Mutating a minibinder against a DMP19 family protein

The target is a DMP19 family protein from Bacteroidales.

Target sequence: MRLPCMESEVFDSIMCAVELHAEVINGGFNQYYYNSGGERAQKAEDTFVKLGADRIANVVKRANNQYAANRDELQSVWDGTKEGFAHGYKEKLFDAFDDEYYALMKNDRQLYRMIGRYIKQHPQEFLTGMTE

Starting binder: MEELIKELRRLMNSPDAGSKETQRRIRELMVEILVKQVLEDGDEDVLDEAFKEIDELTRGIRLRIRYEEIPSVSVDDRVKKFIKLLE

This is the structural model for those sequences.
Amino acid sequence: MRLPCMESEVFDSIMCAVELHAEVINGGFNQYYYNSGGERAQKAEDTFVKLGADRIANVVKRANNQYAANRDELQSVWDGTKEGFAHGYKEKLFDAFDDEYYALMKNDRQLYRMIGRYIKQHPQEFLTGMTE
Amino acid sequence: MEELIKELRRLMNSPDAGSKETQRRIRELMVEILVKQVLEDGDEDVLDEAFKEIDELTRGIRLRIRYEEIPSVSVDDRVKKFIKLLE
């Protein structure tokens, strides 16, 4: 059974941020772009702004710009091998952004508390899909 | 609520809990639980006890995924370990 809130645009936006967080915490921005292709990276950035996390959004923005500047090269070396995966780490493409993210985002509870605060301030956005 | 938490426990204890699809569903359930809890109680802090159990369950997931280190450890150190495995 599908819950109405899972159909909403705001729920999808929150999931973009949650997925970025999970990937960056596990393996940094290199892993995030490797696994996601970067297709939802702008939505994740916008969501951190929406959540009031401007410092995090700034880190994500700069990482997104770095990925965009290197996208063709990275996608060409990402051939399914460990060596291809390691290329961005060896070049230290995202190290600074990873460190900044970790300094700001120390655990999952911080993220879920920000999301919870947003829900409390905008409950109507999470009820919109209740009909249909 | 109890059905969502039951499903979360099921997914986290499943043999494929480490798969990307299962991890995605787990995170969706965590957000869905948060939405329901905040809308019902109006206080995001009330989730502390509910998420204490979820944190313990999700710790198991993180331990089964490569690069399980708590973020206080530099990502560079984890990546160096991974690269050495390639050699």

All structures and effects on binding here are computed predictions, not measurements.

Q: Binder residues D55 and I70 make no steady contact with the target. Is D55E+I70Y predicted to gain binding?

A: Yes, and it becomes the best design so far. The binder shifts, bringing E55 against target D108 despite their like charges, while Y70 stays clear. These contacts don't readily explain the gain.

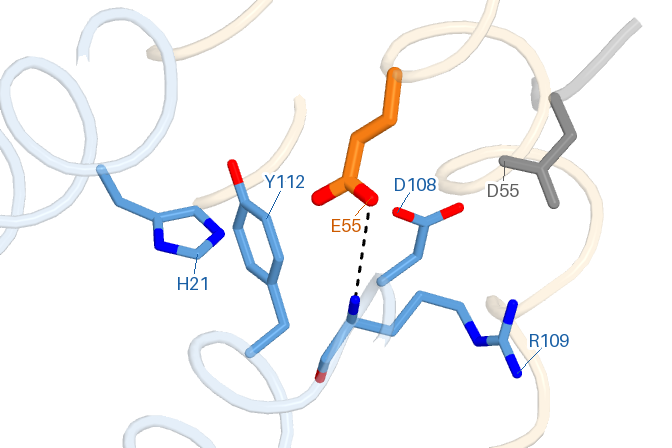
D55E near target H21, D108, R109 and Y112, with the old side chain gray, the new one orange and target residues blue. In every panel, a dashed line is a polar contact in that particular model; only those that persist from model to model count as bonds in the text.

Q: Binder R66 grazes target N26 and G27, and binder I83 has no steady partner. Does R66F+I83K compromise predicted binding relative to the best design so far?

A: No, it roughly matches it, and is not kept. F66 packs against target F85 and K83 brushes target D95, for no clear net benefit.

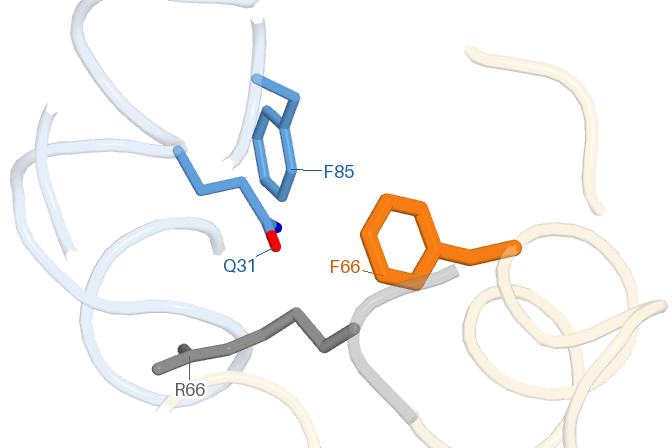
R66F with target Q31 and F85.

Q: Binder L34 rests on target Y112, I115, G116 and I119, and V38 on target I119 and K120. Binder E44 touches target G116 and forms a salt bridge with K120. Does L34A+V38L+E44K weaken the modelled interaction?

A: Yes, severely, leaving no reliable pose to inspect. Alanine probably underfills a hydrophobic patch, and lysine may repel target K120, but the mutations can't be judged separately.

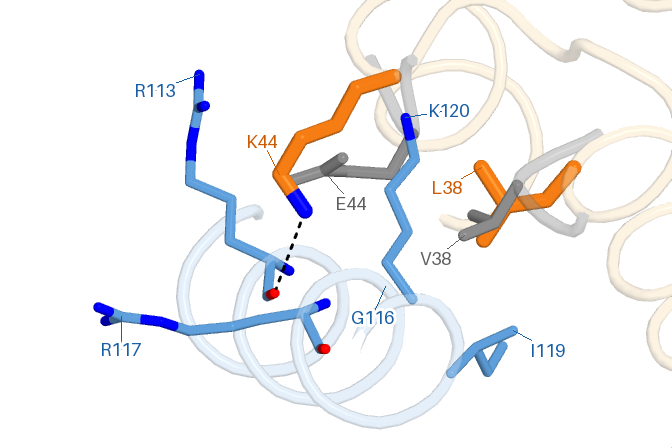
V38L+E44K with target R113, G116, R117, I119 and K120.

Q: Binder R27 lies against target V18 and A22, E28 against target M15, and V79 has no steady contact. Is R27I+E28Q+V79L predicted to enhance affinity, reduce it or leave it alone?

A: To enhance it, and all three mutations carry forward. In a shifted pose, I27 packs on target M15, V18 and E19, Q28 stays on M15, and L79 remains uninvolved. Shedding charges beside this largely hydrophobic surface plausibly helps.

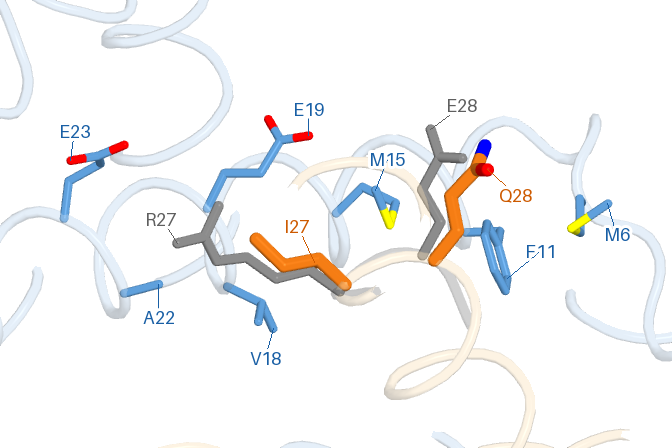
R27I+E28Q with target M15, V18, E19 and A22.

Q: Binder E32 sits on target M6 and F11. Binder E55 now hydrogen-bonds to target H21 and Y112 and touches I25. Should E32P+E55F be considered a predicted gain of binding?

A: No, it loses heavily. P32 meets target P4, F11 and M130, while F55 moves to target E19, A22 and E23. Phenylalanine cannot make those hydrogen bonds, and proline likely distorts the binder's second helix.

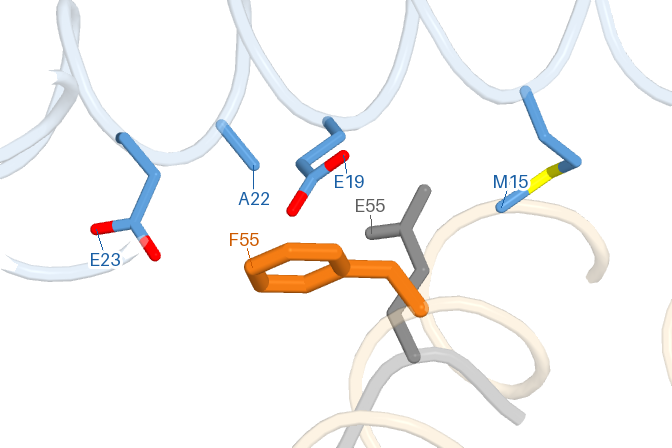
E55F with target M15, E19, A22 and E23.

Q: Binder E44 touches target R117 and pairs with K120. Binder D48 packs on target R109, Q110 and Y112 and hydrogen-bonds to the backbone of L111, Y112 and R113. Does E44R+D48P compromise modelled binding?

A: Yes, badly. R44 only skims target K120, and P48 just rests on target R113. Removing acids from a positively charged region is a likely cause, and proline may also strain the third helix.

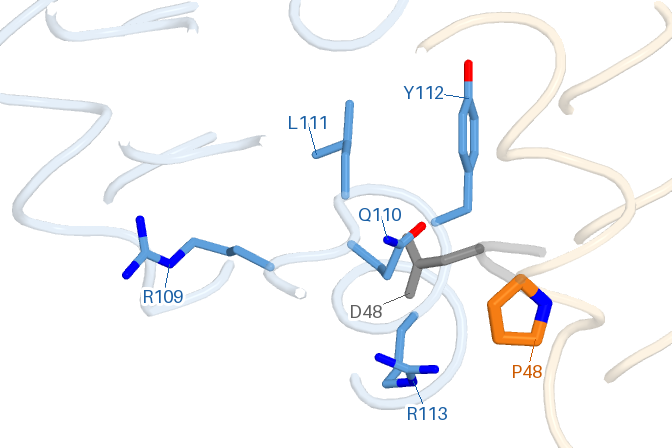
D48P with target R109 through R113.

Q: E32M+E44W replaces the binder acids facing target M6 and F11, and target R117 and K120. Is the interaction predicted to weaken?

A: Yes. M32 keeps the same partners, while W44 lies on target K120 without a salt bridge. That lost pairing may outweigh anything methionine offers.

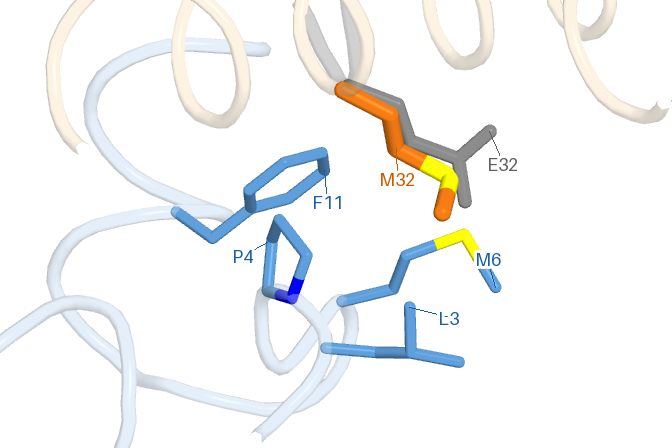
E32M with target L3, P4, M6 and F11.

Q: Binder R62 forms a salt bridge with target E23 and touches N26, and E32 lies on target M6 and F11. How would you categorise the predicted effect of E32W+R62H on affinity?

A: Strongly reducing. W32 spreads over target P4, C5, M6 and F11, but H62 loses contact. The missing salt bridge or tryptophan's bulk could be responsible.

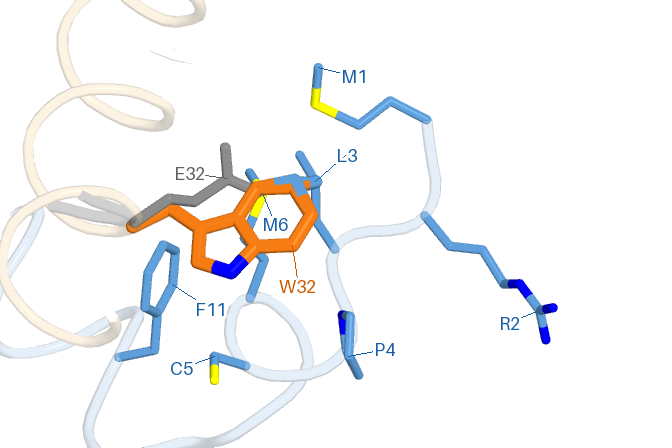
E32W with target P4, C5, M6 and F11.

Q: Binder V38 nestles against target G116, I119 and K120, and R62 pairs with target E23. Is V38Y+R62T expected to gain binding?

A: No, it loses a great deal. Y38 retains only target I119, and T62 hardly reaches target N26. Tyrosine may be too large here, though the salt bridge is gone too.

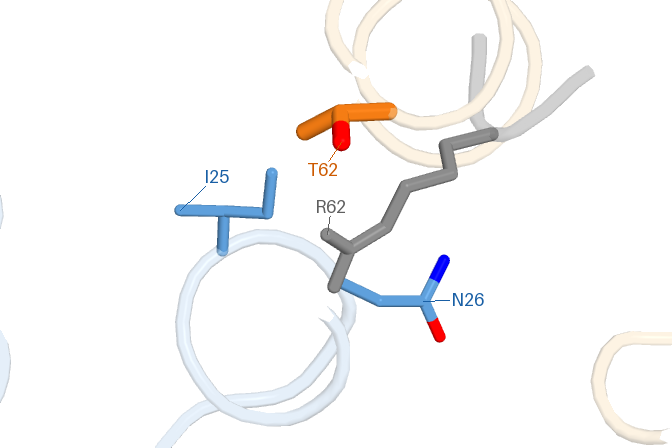
R62T with target I25 and N26.

Q: Binder L4 touches target L3, E32 touches target M6 and F11, and E44 pairs with target K120. Does L4Y+E32K+E44Q compromise predicted binding?

A: Yes. Y4 loses contact, K32 keeps only target F11, and Q44 moves to target R113. Thinner packing and the absent charge at 44 may both contribute.

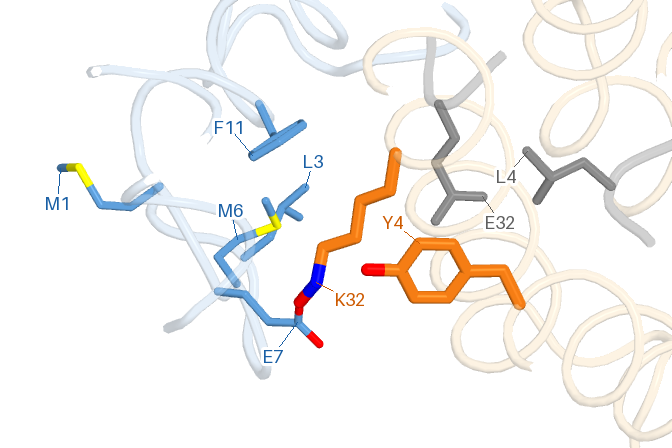
L4Y+E32K with target L3, M6, E7 and F11.

Q: Binder Q28 rests on target M15, R62 reaches target E23 and N26, and S74 has no steady partner. Does Q28E+R62F+S74P weaken the computed interaction?

A: Yes, greatly. E28 touches target M6 and M15, F62 lies on target A22 and E23, and P74 stays clear. Losing the salt bridge may unsettle the pose, as binder V31 and L34 also leave target I14 and I115.

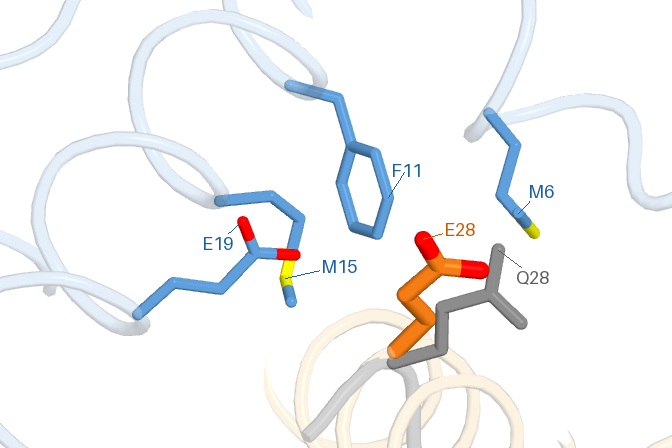
Q28E with target M6, F11, M15 and E19.

Q: Binder D48 holds the backbone around target Y112, and R62 pairs with target E23. Does D48G+R62M count as enhancing, reducing or neutral for predicted affinity?

A: Reducing, by a wide margin. Neither new residue keeps a steady contact, and binder I27 leaves target M15, V18 and E19. Losing both polar anchors probably lets the binder slide.

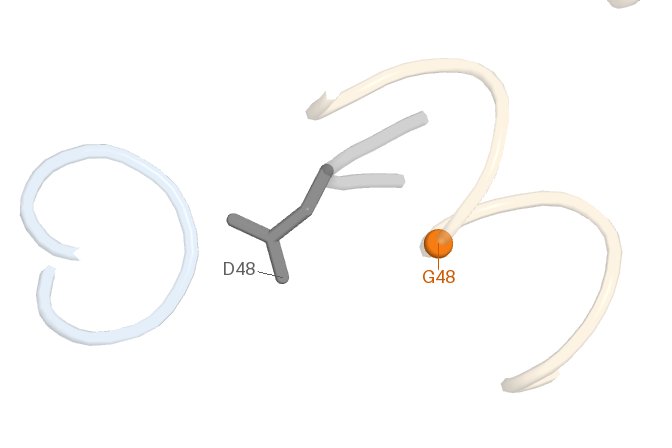
Close-up of D48G, with no target residue near enough to draw.

Q: D48E+R62F changes those same binder residues, facing the target's backbone around Y112 and its E23. Is this mutant predicted to gain binding?

A: No, it loses heavily. E48 forms salt bridges with target R109 and R113 but gives up aspartate's hydrogen bonds, and F62 packs on target A22 and E23. The new bridges seemingly cannot offset what is lost.

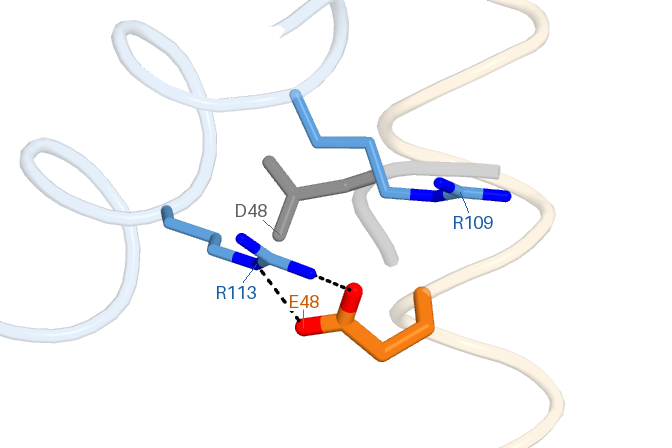
D48E with target R109 and R113.

Q: Binder R24 forms a salt bridge with target E19, close to the like-charged R40, and Q28 touches target M15. Does R24F+Q28E compromise modelled binding?

A: Yes, severely. F24 finds no steady partner, while E28 packs on target M6 and M15 and pairs with R2. Losing the bridge to E19 and restoring a charge beside the methionines may both hurt.

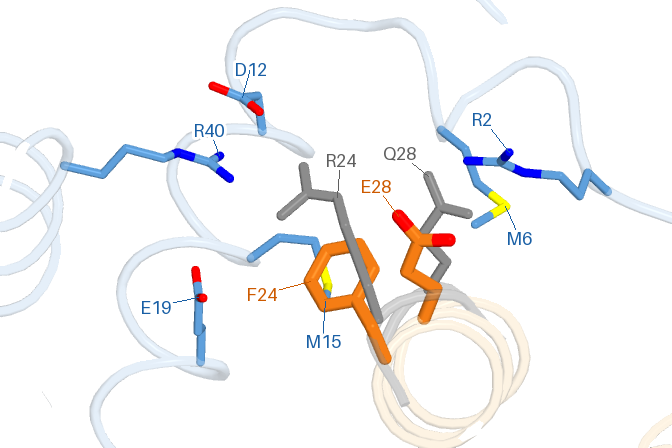
R24F+Q28E with target R2, M6, M15, E19 and R40.

Q: Binder E32 lies on target M6 and F11, while R66 now has no steady contact. Is E32L+R66F predicted to weaken the interaction?

A: No, it tightens, and this becomes the best design so far. In a shifted pose, L32 packs on target P4, M6 and F11, and F66 on target T81, K82 and F85. Both plausibly bury hydrophobic surface. R66F appeared earlier in a neutral mutant, but with a different partner and background, so the credit can't be divided.

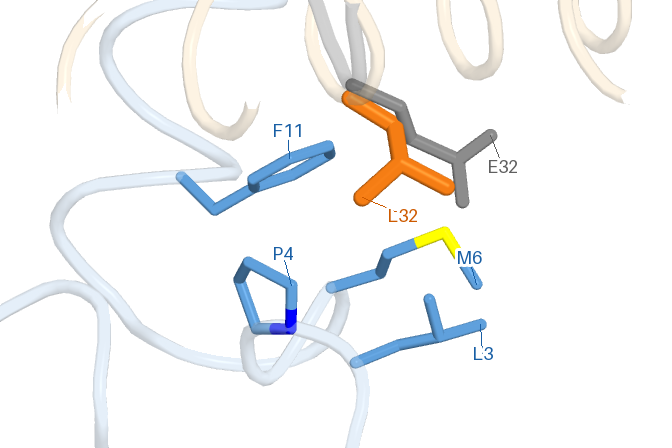
E32L with target L3, P4, M6 and F11.

Q: Binder Q23 has no steady contact, R24 now just brushes target M15, and L63 packs on target A22, E23 and N26. Which predicted affinity category fits Q23R+R24F+L63M?

A: Affinity-reducing. R23 pairs with target E23 and F24 packs on target M15, but M63 only grazes target N26. The lost leucine packing may outweigh these additions.

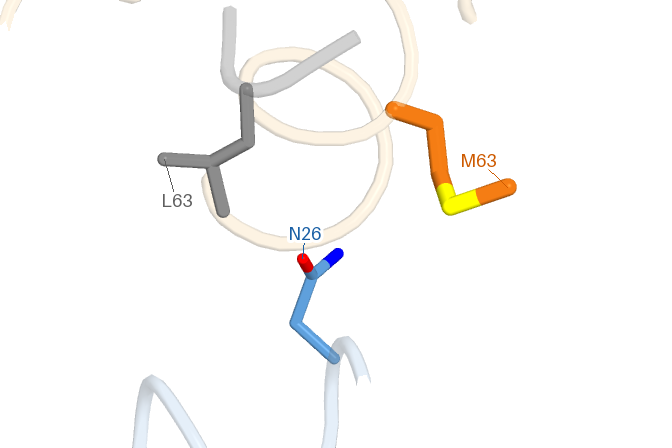
L63M with target N26.

The best design overall carries R27I+E28Q+E32L+D55E+R66F+I70Y+V79L. It is predicted to bind far better than the start, with a confidently modelled interface.

Final binder: MEELIKELRRLMNSPDAGSKETQRRIIQLMVLILVKQVLEDGDEDVLDEAFKEIEELTRGIRLRIFYEEYPSVSVDDRLKKFIKLLE

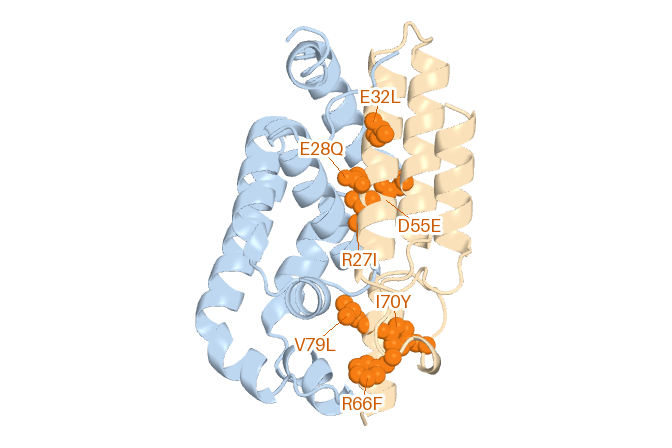
The final complex, with the target pale blue, the binder pale orange and mutated side chains as orange spheres.

What does this target want? The predictions favor medium-sized aliphatic side chains along the binder's second helix. I27, V31 and L32 cover the target patch around M6, F11, M15 and V18, with neutral Q28 alongside, while L34, V35, V38 and L39 cover target Y112, I115, I119 and their neighbors.

On the third helix they favor acids: E44 for target K120, D48 for target R109 and R113, and E55 for a hydrogen bond to target H21. Binder F51 packs around target Y112, L63 on target A22, E23 and N26, and the aromatic F66 and F82 against target F85.

The predictions discourage prolines in the contacting helices, replacing those acids, shrinking L34, enlarging V38 and restoring the charge at 28. Every mutant replacing R62 also fared far worse, although it is not among the final design's contacts. Since mutations always came in groups, these preferences are inferences rather than isolated effects.